# Design review: a nanobody against a MarR family regulator

The nanobody covers one face of a helix and a neighbouring loop on its target, a DNA-binding MarR family transcriptional regulator from Microbacteriaceae. All structures and binding effects here are model predictions, so experiments might show otherwise.

Target sequence: MSELEQSELKAVLADLVQTNHRLTRVAAQATGNTDSPAMWRTLSALNGAHPMRLGDLAALSRVAQPTMTKLVSGLVESGQLERIPDPADARASLIGITASGVNNLLRWRSELASALVPLFADLSQAEIATLSGAVQIIRDHIDP

Starting nanobody: EVQLVESGGGLVQAGGSLRLSCVASGIISGLDGMAWYRQPPGNERDWVATIFGGRLAYADSVKGRFTVSRDNAKNTLYLQMNSLEPEDTATYYCWDALRDIWGQGTLVTVSS

This is the structural model for those sequences.
């Protein structure tokens, strides 16, 4: 790959990262859902991981630890998360996602996508195919 | 243009097994963000199982008896149902959550 091609790729990837962040925010606002973005980041992080300590979850989710304490308590009360005794330390707990939490995260992803559809209602089939191709390229390079 | 078609339902005696299939057309990014639901006669649809983000989740009533799997080459999602009970009698639907589409359903009847 030439130096010019690498420079162009870097610019596209930087723009892609920024655009994805904005798209997620716009979609969340459009749903009218009052739950915080931090809540959905927390569920997403646990969906792809083993149960972990609250401090590790806060770091992974980019959430301040006092905020994470409140989020976890609420999500445990609603049955979306669970506290699991840490086998290495009886005074500590691990946080894991429940089956209800996984299903709620999936429903949220569906609502997010539905809220975006009106913003893209004028896309042609060719444009939809382009978006689908971009998603597939990214998935193939970042997922095992 | 995306369609989901369930099959594999039928009449089975309690303790028996069935494997349901959900063939998905037009799905490009693999079989993820999908779920199985069931609707017992005269009741609402109940969640059964979900495959999402590399995780499988099951309702308590089916955990240990039902297993979700997929074959991306055939665009098919499976529900293996073992140790069936009369309470499992329902029409079973697959759901693609991102597209919010449902199959037509396949009836499972479990006799005592």
């Amino acid at each position: 790959m030439s130096e010019l091609e690498q420079s162009e790729l870097k610019a596209v990837l930087a723009d892609l990262v920024q655009t994805n962040h904005r798209l997620t925010r716009v979609a969340a606002q459009a749903t009218g859902n009052t739950d915080s973005p931090a809540m959905w980041r927390t569920l997403s992080a646990l969906n792809g991981a083993h149960p972990m300590r609250l401090g590790d979850l806060a770091a992974l989710s980019r959430v301040a630890q006092p905020t994470m304490t409140k989020l976890v308590s609420g999500l445990v009360e609603s049955g979306q998360l669970e506290r699991i005794p840490d086998p290495a330390d009886a005074r500590a707990s691990l946080i894991g996602i429940t089956a209800s939490g996984v299903n709620n995260l999936l429903r949220w992803r569906s609502e997010l996508a539905s809220a975006l559809v009106p913003l893209f209602a004028d896309l042609s089939q060719a444009e939809i195919a382009t978006l689908s191709g971009a998603v597939q390229i990214i998935r193939d390079h970042i997922d095992p | 243009e995306v369609q989901l078609v369930e099959s594999g339902g039928g009449l089975v005696q309690a303790g028996g097994s069935l494997r349901l299939s959900c063939v998905a057309s037009g799905i490009i990014s693999g079989l993820d963000g999908m779920a199985w639901y069931r609707q017992p006669p005269g009741n609402e649809r109940d969640w059964v199982a979900t495959i999402f983000g590399g995780r499988l989740a099951y309702a308590d009533s089916v955990k240990g008896r039902f297993t979700v799997s997929r074959d991306n080459a055939k665009n098919t999602l499976y529900l293996q149902m073992n140790s069936l009970e009369p309470e499992d009698t329902a029409t079973y639907y697959c759901w693609d959550a991102l597209r919010d589409i449902w199959g037509q359903g396949t009836l499972v009847t479990v006799s005592s």

Numbering is sequential along each chain, not by an antibody scheme. At the start, the binder's framework Trp47 and CDR2 residues Thr50, Phe52 and Ala57 lie along the target helix between Ala99 and Arg109. Binder Arg55 reaches the target loop around Asn47, while Ala97 and Leu98 of CDR3 meet target Leu106, Arg109 and Ser110. Each candidate is made from, and compared with, the best design so far, called the reference.

## CDR2 between helix and loop

Phe52Leu is predicted to make binding stronger. Leucine keeps the backbone hydrogen bond to target Asn47 and the packing against Val102, Leu105 and Leu106, and trades contact with Arg109 for packing on Asn47. Binder Thr50 also gains contact with target Leu106, suggesting that the smaller hydrophobic side chain lets CDR2 settle more snugly. This candidate becomes the reference.

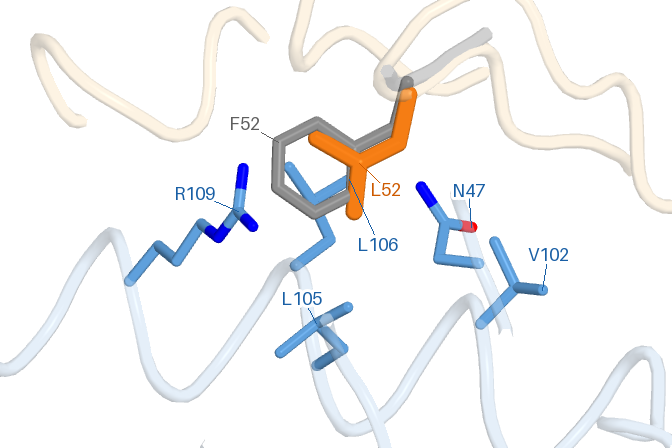
Phe52Leu, with the old side chain gray, the new one orange, and target Asn47, Val102, Leu105, Leu106 and Arg109 blue. Each close-up shows one of several predicted models, with close polar atoms joined by dashes; a bond that most other predictions lack is treated as absent in the text.

The Thr50Asp and Arg55Gln variant, modelled with the target, is seemingly a far weaker binder. In the reference, Thr50 hydrogen bonds to target Asn103, and Arg55 to the target backbone at Leu46, Asn47 and Ala49. Both sets of bonds are at risk, but the variant cannot be placed reliably, and this pair does not separate the two effects.

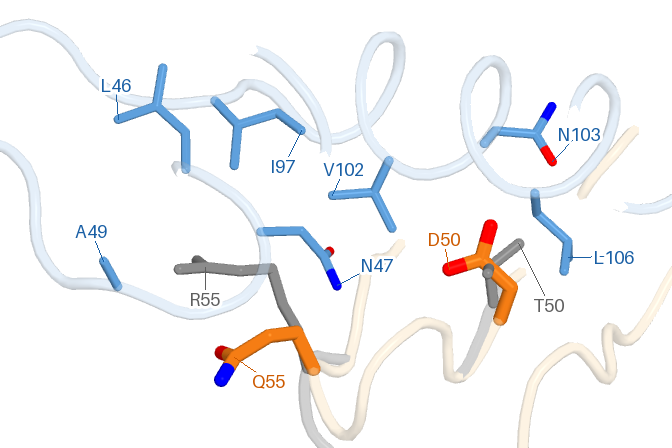
Thr50Asp and Arg55Gln overlaid on the reference pose, near target Leu46, Asn47, Ala49 and Asn103.

Computed for Leu52Ile: much weaker binding to the target. Leu52 fits between target Asn47 and the hydrophobic helix face, whereas the isoleucine variant finds no dependable pose. Since phenylalanine and leucine are both accommodated, the likely problem is isoleucine's branch next to the backbone.

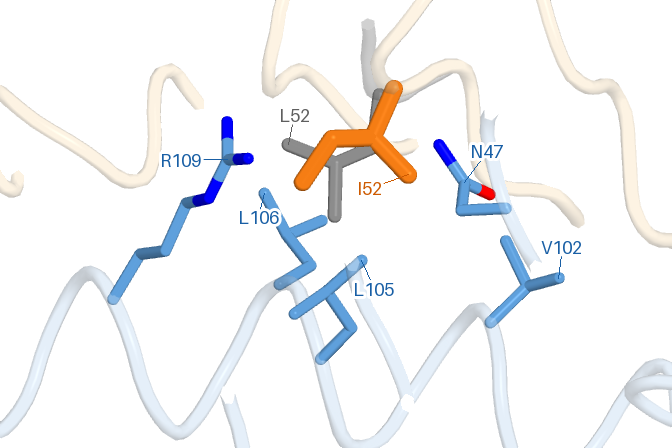
Leu52Ile among target Asn47, Val102, Leu105, Leu106 and Arg109.

Thr50Asp alone is expected to make binding far weaker. Threonine offers a hydroxyl to target Asn103 and packs against Leu106; with aspartate, the binder's placement becomes uncertain. Burying a charge beside that leucine is plausibly costly, and this substitution could account for the earlier paired loss without any help from Arg55Gln.

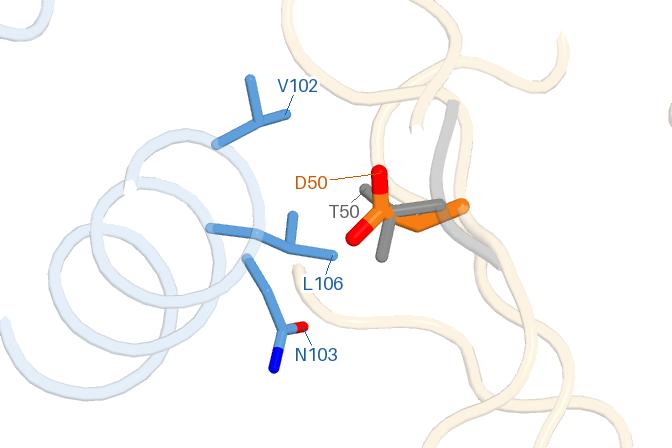
Thr50Asp overlaid on the reference pose, beside target Val102, Asn103 and Leu106.

## CDR3 and its neighbours along the helix

The Asp100Gln variant appears to be a weaker binder in the modelled complex. This CDR3 aspartate only grazes target Ser110 and Ser114, and glutamine grazes just Ser110. Elsewhere, binder Trp95 loses its packing on target Ser110, and binder Leu52 exchanges packing on Asn47 for Arg109, so the cost may be indirect.

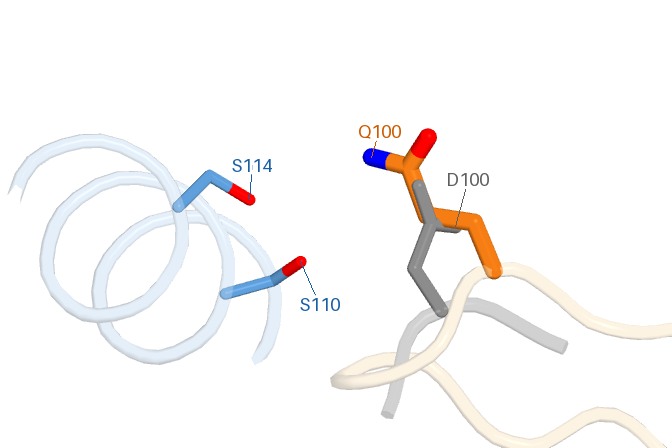
Asp100Gln near target Ser110 and Ser114.

Computed for Thr50His with Trp95Asp: far weaker binding. In the reference, Trp95 of CDR3 spreads over target Leu106, Arg107 and Ser110, while Thr50 bonds to Asn103. No trustworthy complex emerges for the variant. Replacing a broad aromatic surface with a small acid could be responsible, as could crowding at position 50.

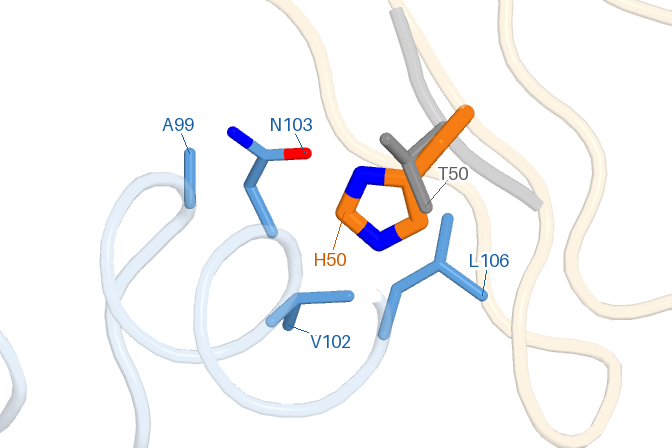
Thr50His overlaid on the reference pose, with target Ala99, Val102, Asn103 and Leu106.

Ala97Leu makes predicted binding much weaker. The binder's alanine rests against target Leu106, and its backbone hydrogen bonds to Ser110. The leucine variant has no well-defined position on the target, probably because this close approach leaves room for little more than a methyl group.

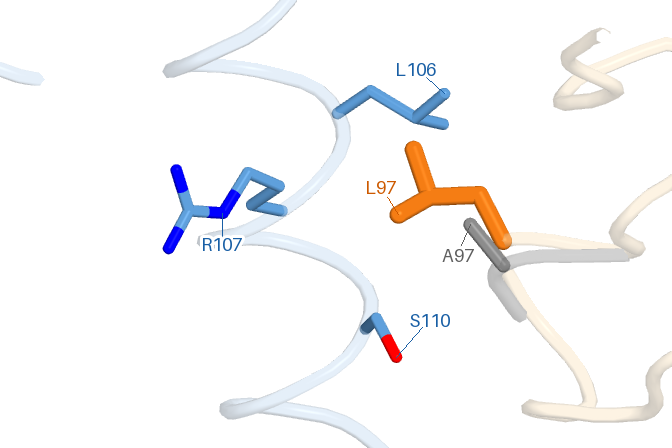
Ala97Leu overlaid on the reference pose, against target Leu106, Arg107 and Ser110.

The Ser29Asp and Leu98Tyr variant, modelled in complex, is seemingly a stronger binder. Position 29 in CDR1 barely reaches target Gln136 and Arg139 before or after. Where Leu98 packs only on target Arg109, tyrosine also covers Leu106 and hydrogen bonds to Arg109. A ring with a polar tip suits this mixed surface, although neither substitution is tested alone. Both enter the reference.

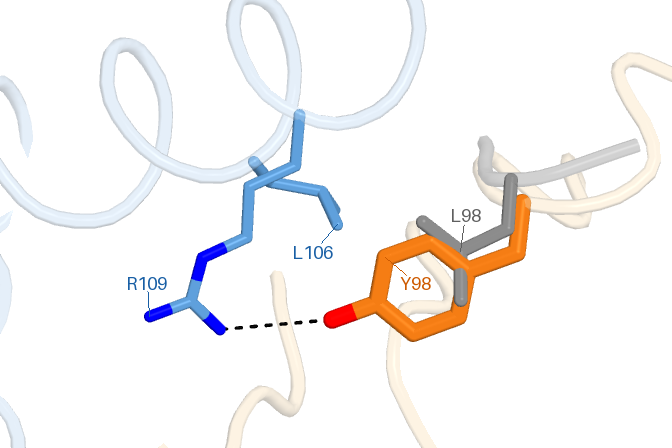
Leu98Tyr beside target Leu106 and Arg109.

Computed for Trp95Lys with Ala97Tyr: much weaker binding. Both original residues contact target Leu106 and Ser110, and the variant's contacts cannot be assigned with confidence. Lysine would bring positive charge near target Arg107, and tyrosine would add bulk where leucine already fares badly. Either could contribute.

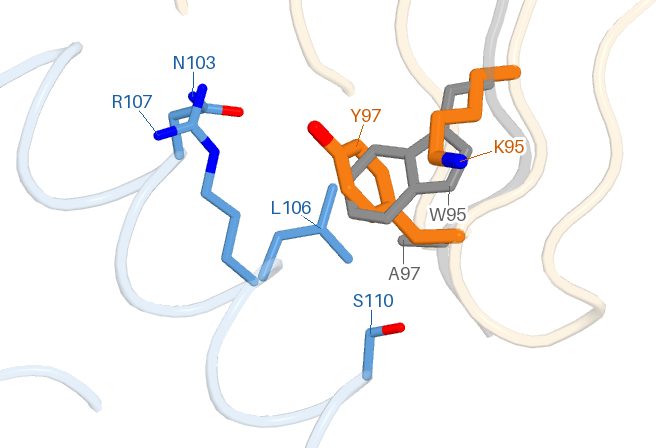
Trp95Lys and Ala97Tyr with target Asn103, Leu106, Arg107 and Ser110.

Met34Leu with Tyr98Arg leaves predicted binding about the same. Either side chain at CDR1 position 34 just brushes target Leu106. Arginine at 98 gives up the tyrosine's packing and hydrogen bond and sits near the like charge of target Arg139. These contacts do not explain the neutral result, which cautions against treating Tyr98 as essential. The reference is unchanged.

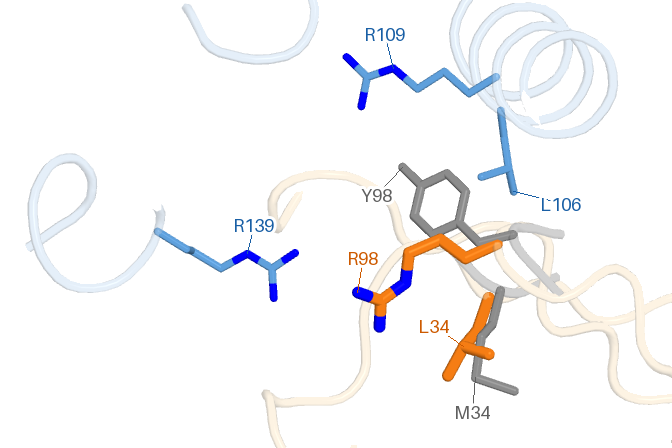
Met34Leu and Tyr98Arg with target Leu106, Arg109 and Arg139.

## The helix end near target Ala99

The Tyr58Phe variant is seemingly no different as a binder when modelled. Both rings at this CDR2 position make only glancing contact with target Ala99, so the hydroxyl probably contributes little. The reference keeps tyrosine.

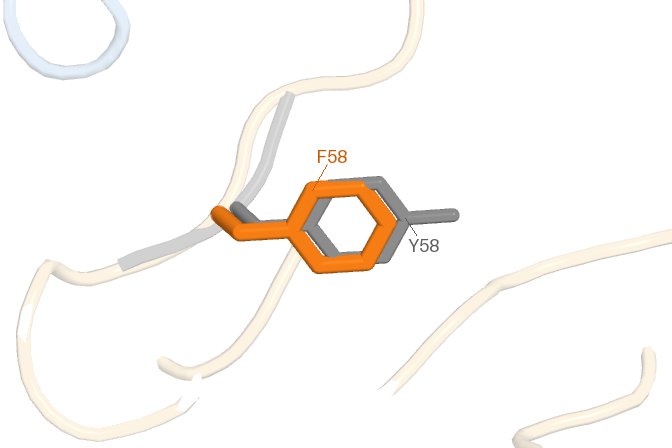
Tyr58Phe, with no target residue close enough to be drawn.

Computed for Ala57Ile: weaker binding. Isoleucine packs on target Ala99 and Val102 just as alanine does, but other binder residues lose out: Trp47 its hydrogen bond to target Asn103, Thr50 its packing on Leu106, and Trp95 its packing on Ser110. The extra bulk may prop the binder away from the helix.

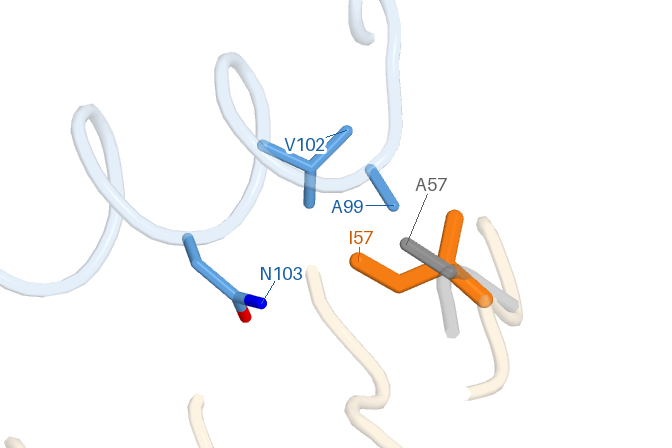
Ala57Ile against target Ala99, Val102 and Asn103.

## The CDR2 turn, CDR1 and the central helix contacts

Asp29Val with Arg55Gly is predicted to make binding stronger. Glycine gives up the arginine's hydrogen bonds and packing, only skimming target Asn47 and Gly48, and the pose shifts. Binder Val29 now packs on target Ser132, Ile28 on Gln125 and Ala129, and Tyr98 on Ser110. In exchange, binder Trp47 loses its bond to target Asn103, Thr50 its packing on Leu106, and Leu52 its packing on Asn47.

Releasing the loop may let a more hydrophobic CDR1 reach this second helical patch, but the credit cannot be divided. Both substitutions carry forward.

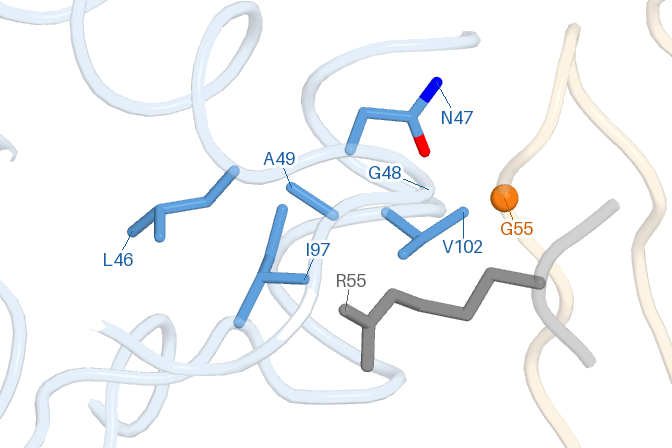
Arg55Gly beside target Leu46, Asn47, Gly48, Ala49, Ile97 and Val102.

The Gly54Ser variant, modelled with the target, appears to be a stronger binder. Like glycine, serine makes only marginal contact with target Asn47 and Gly48, and binder Leu52 loses its packing on target Val102. The contacts do not account for the gain, though serine may stiffen the CDR2 turn. This candidate becomes the reference.

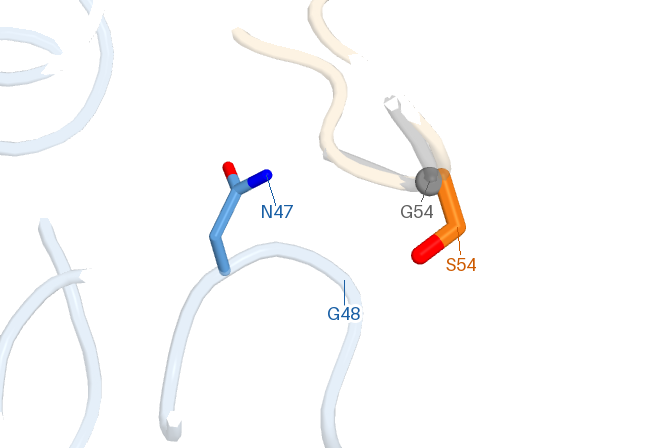
Gly54Ser near target Asn47 and Gly48.

Computed for Gly55His with Ala97Leu: far weaker binding. In the reference, Gly55 hardly meets the target loop, while Ala97 sits close against target Leu106 and Ser110. The variant yields no reliable arrangement. Ala97Leu causes a large predicted loss alone in an earlier candidate, so little can be concluded about histidine.

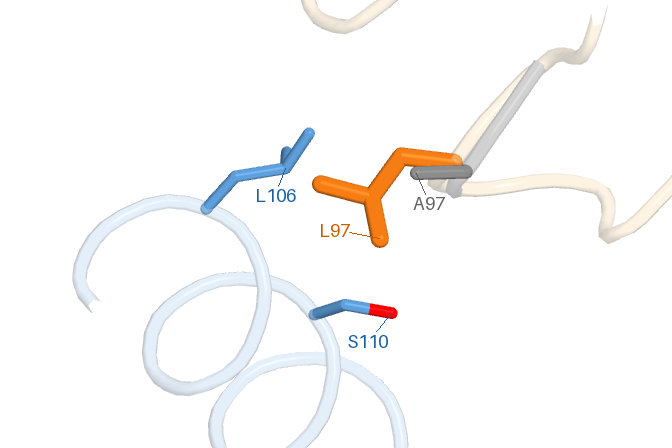
Ala97Leu overlaid on the reference pose, with target Leu106 and Ser110.

Gly55Glu with Leu56Phe is expected to make binding much weaker. Glutamate adds packing on target Asn47 and Val102 and a hydrogen bond to the Gly48 backbone, while phenylalanine loses the leucine's faint contact with Val102. The contacts alone do not explain the loss. Partly burying a charge or distorting the turn might, and either substitution could be involved.

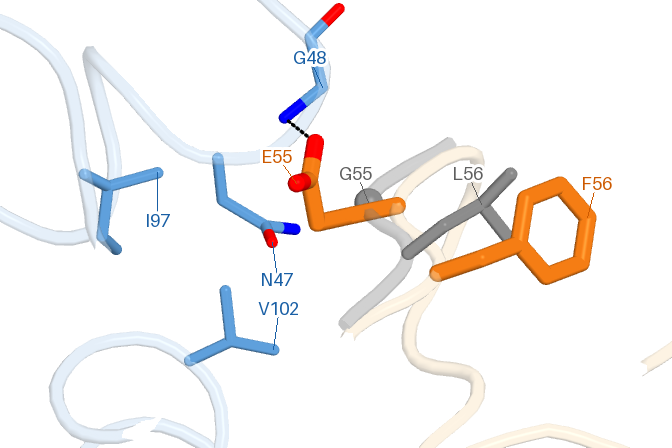
Gly55Glu and Leu56Phe with target Asn47, Gly48, Ile97 and Val102.

The modelled Gly33Leu and Thr50His variant is seemingly a far weaker binder. In the reference, Gly33 of CDR1 lies just within reach of target Leu106, and Thr50 bonds to Asn103. With both enlarged, no convincing pose is found. Crowding against the helix is a reasonable inference, but neither substitution is isolated.

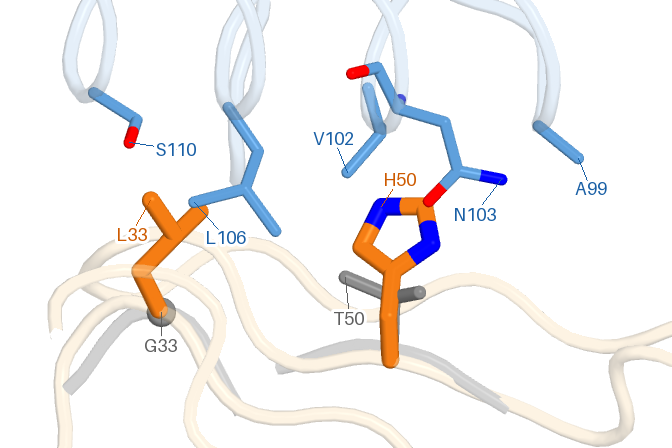
Gly33Leu and Thr50His overlaid on the reference pose, near target Val102, Asn103, Leu106 and Ser110.

## The whole interface

The best design is the reference established by Gly54Ser. It differs from the start by Ser29Val, Phe52Leu, Gly54Ser, Arg55Gly and Leu98Tyr, and is predicted to bind far more strongly, through a confidently modelled interface.

Final nanobody: EVQLVESGGGLVQAGGSLRLSCVASGIIVGLDGMAWYRQPPGNERDWVATILGSGLAYADSVKGRFTVSRDNAKNTLYLQMNSLEPEDTATYYCWDAYRDIWGQGTLVTVSS

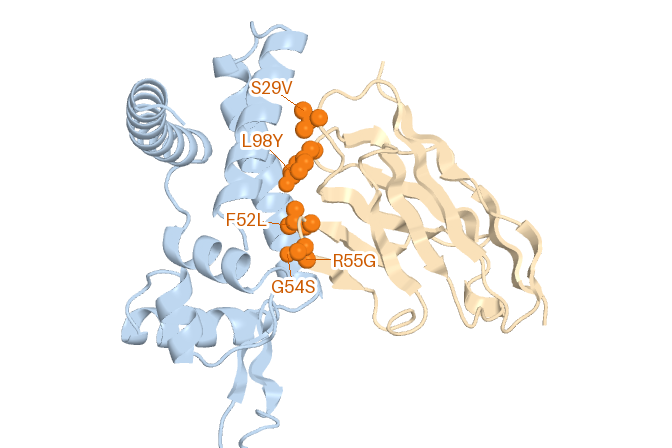
The final complex, with the target pale blue, the binder pale orange and side chains that differ from the start as orange spheres.

The predictions favor a close fit along the target helix from Ala99 to Ser110. On the binder, this means a small, neutral hydrogen bonding residue, Thr50, facing target Asn103 with Trp47 alongside. It also means leucine at 52, covering target Leu105, Leu106 and Arg109 while its backbone bonds to Asn47. Alanine suits binder positions 57 and 97. Tyrosine at 98 covers target Leu106, Arg109 and Ser110, though that position seems more tolerant.

At the edges, the predictions favor serine at binder position 54, and valine at 29 paired with glycine at 55, a combination that brings binder Ile28 onto target Gln125 and Ala129. They disfavor aspartate at binder position 50, isoleucine at 52, added bulk at 57 or 97, and glutamine at 100. Replacing binder Trp95, enlarging Gly33, or introducing His50, Glu55 or Phe56 also warrants caution, although that evidence comes only from paired substitutions.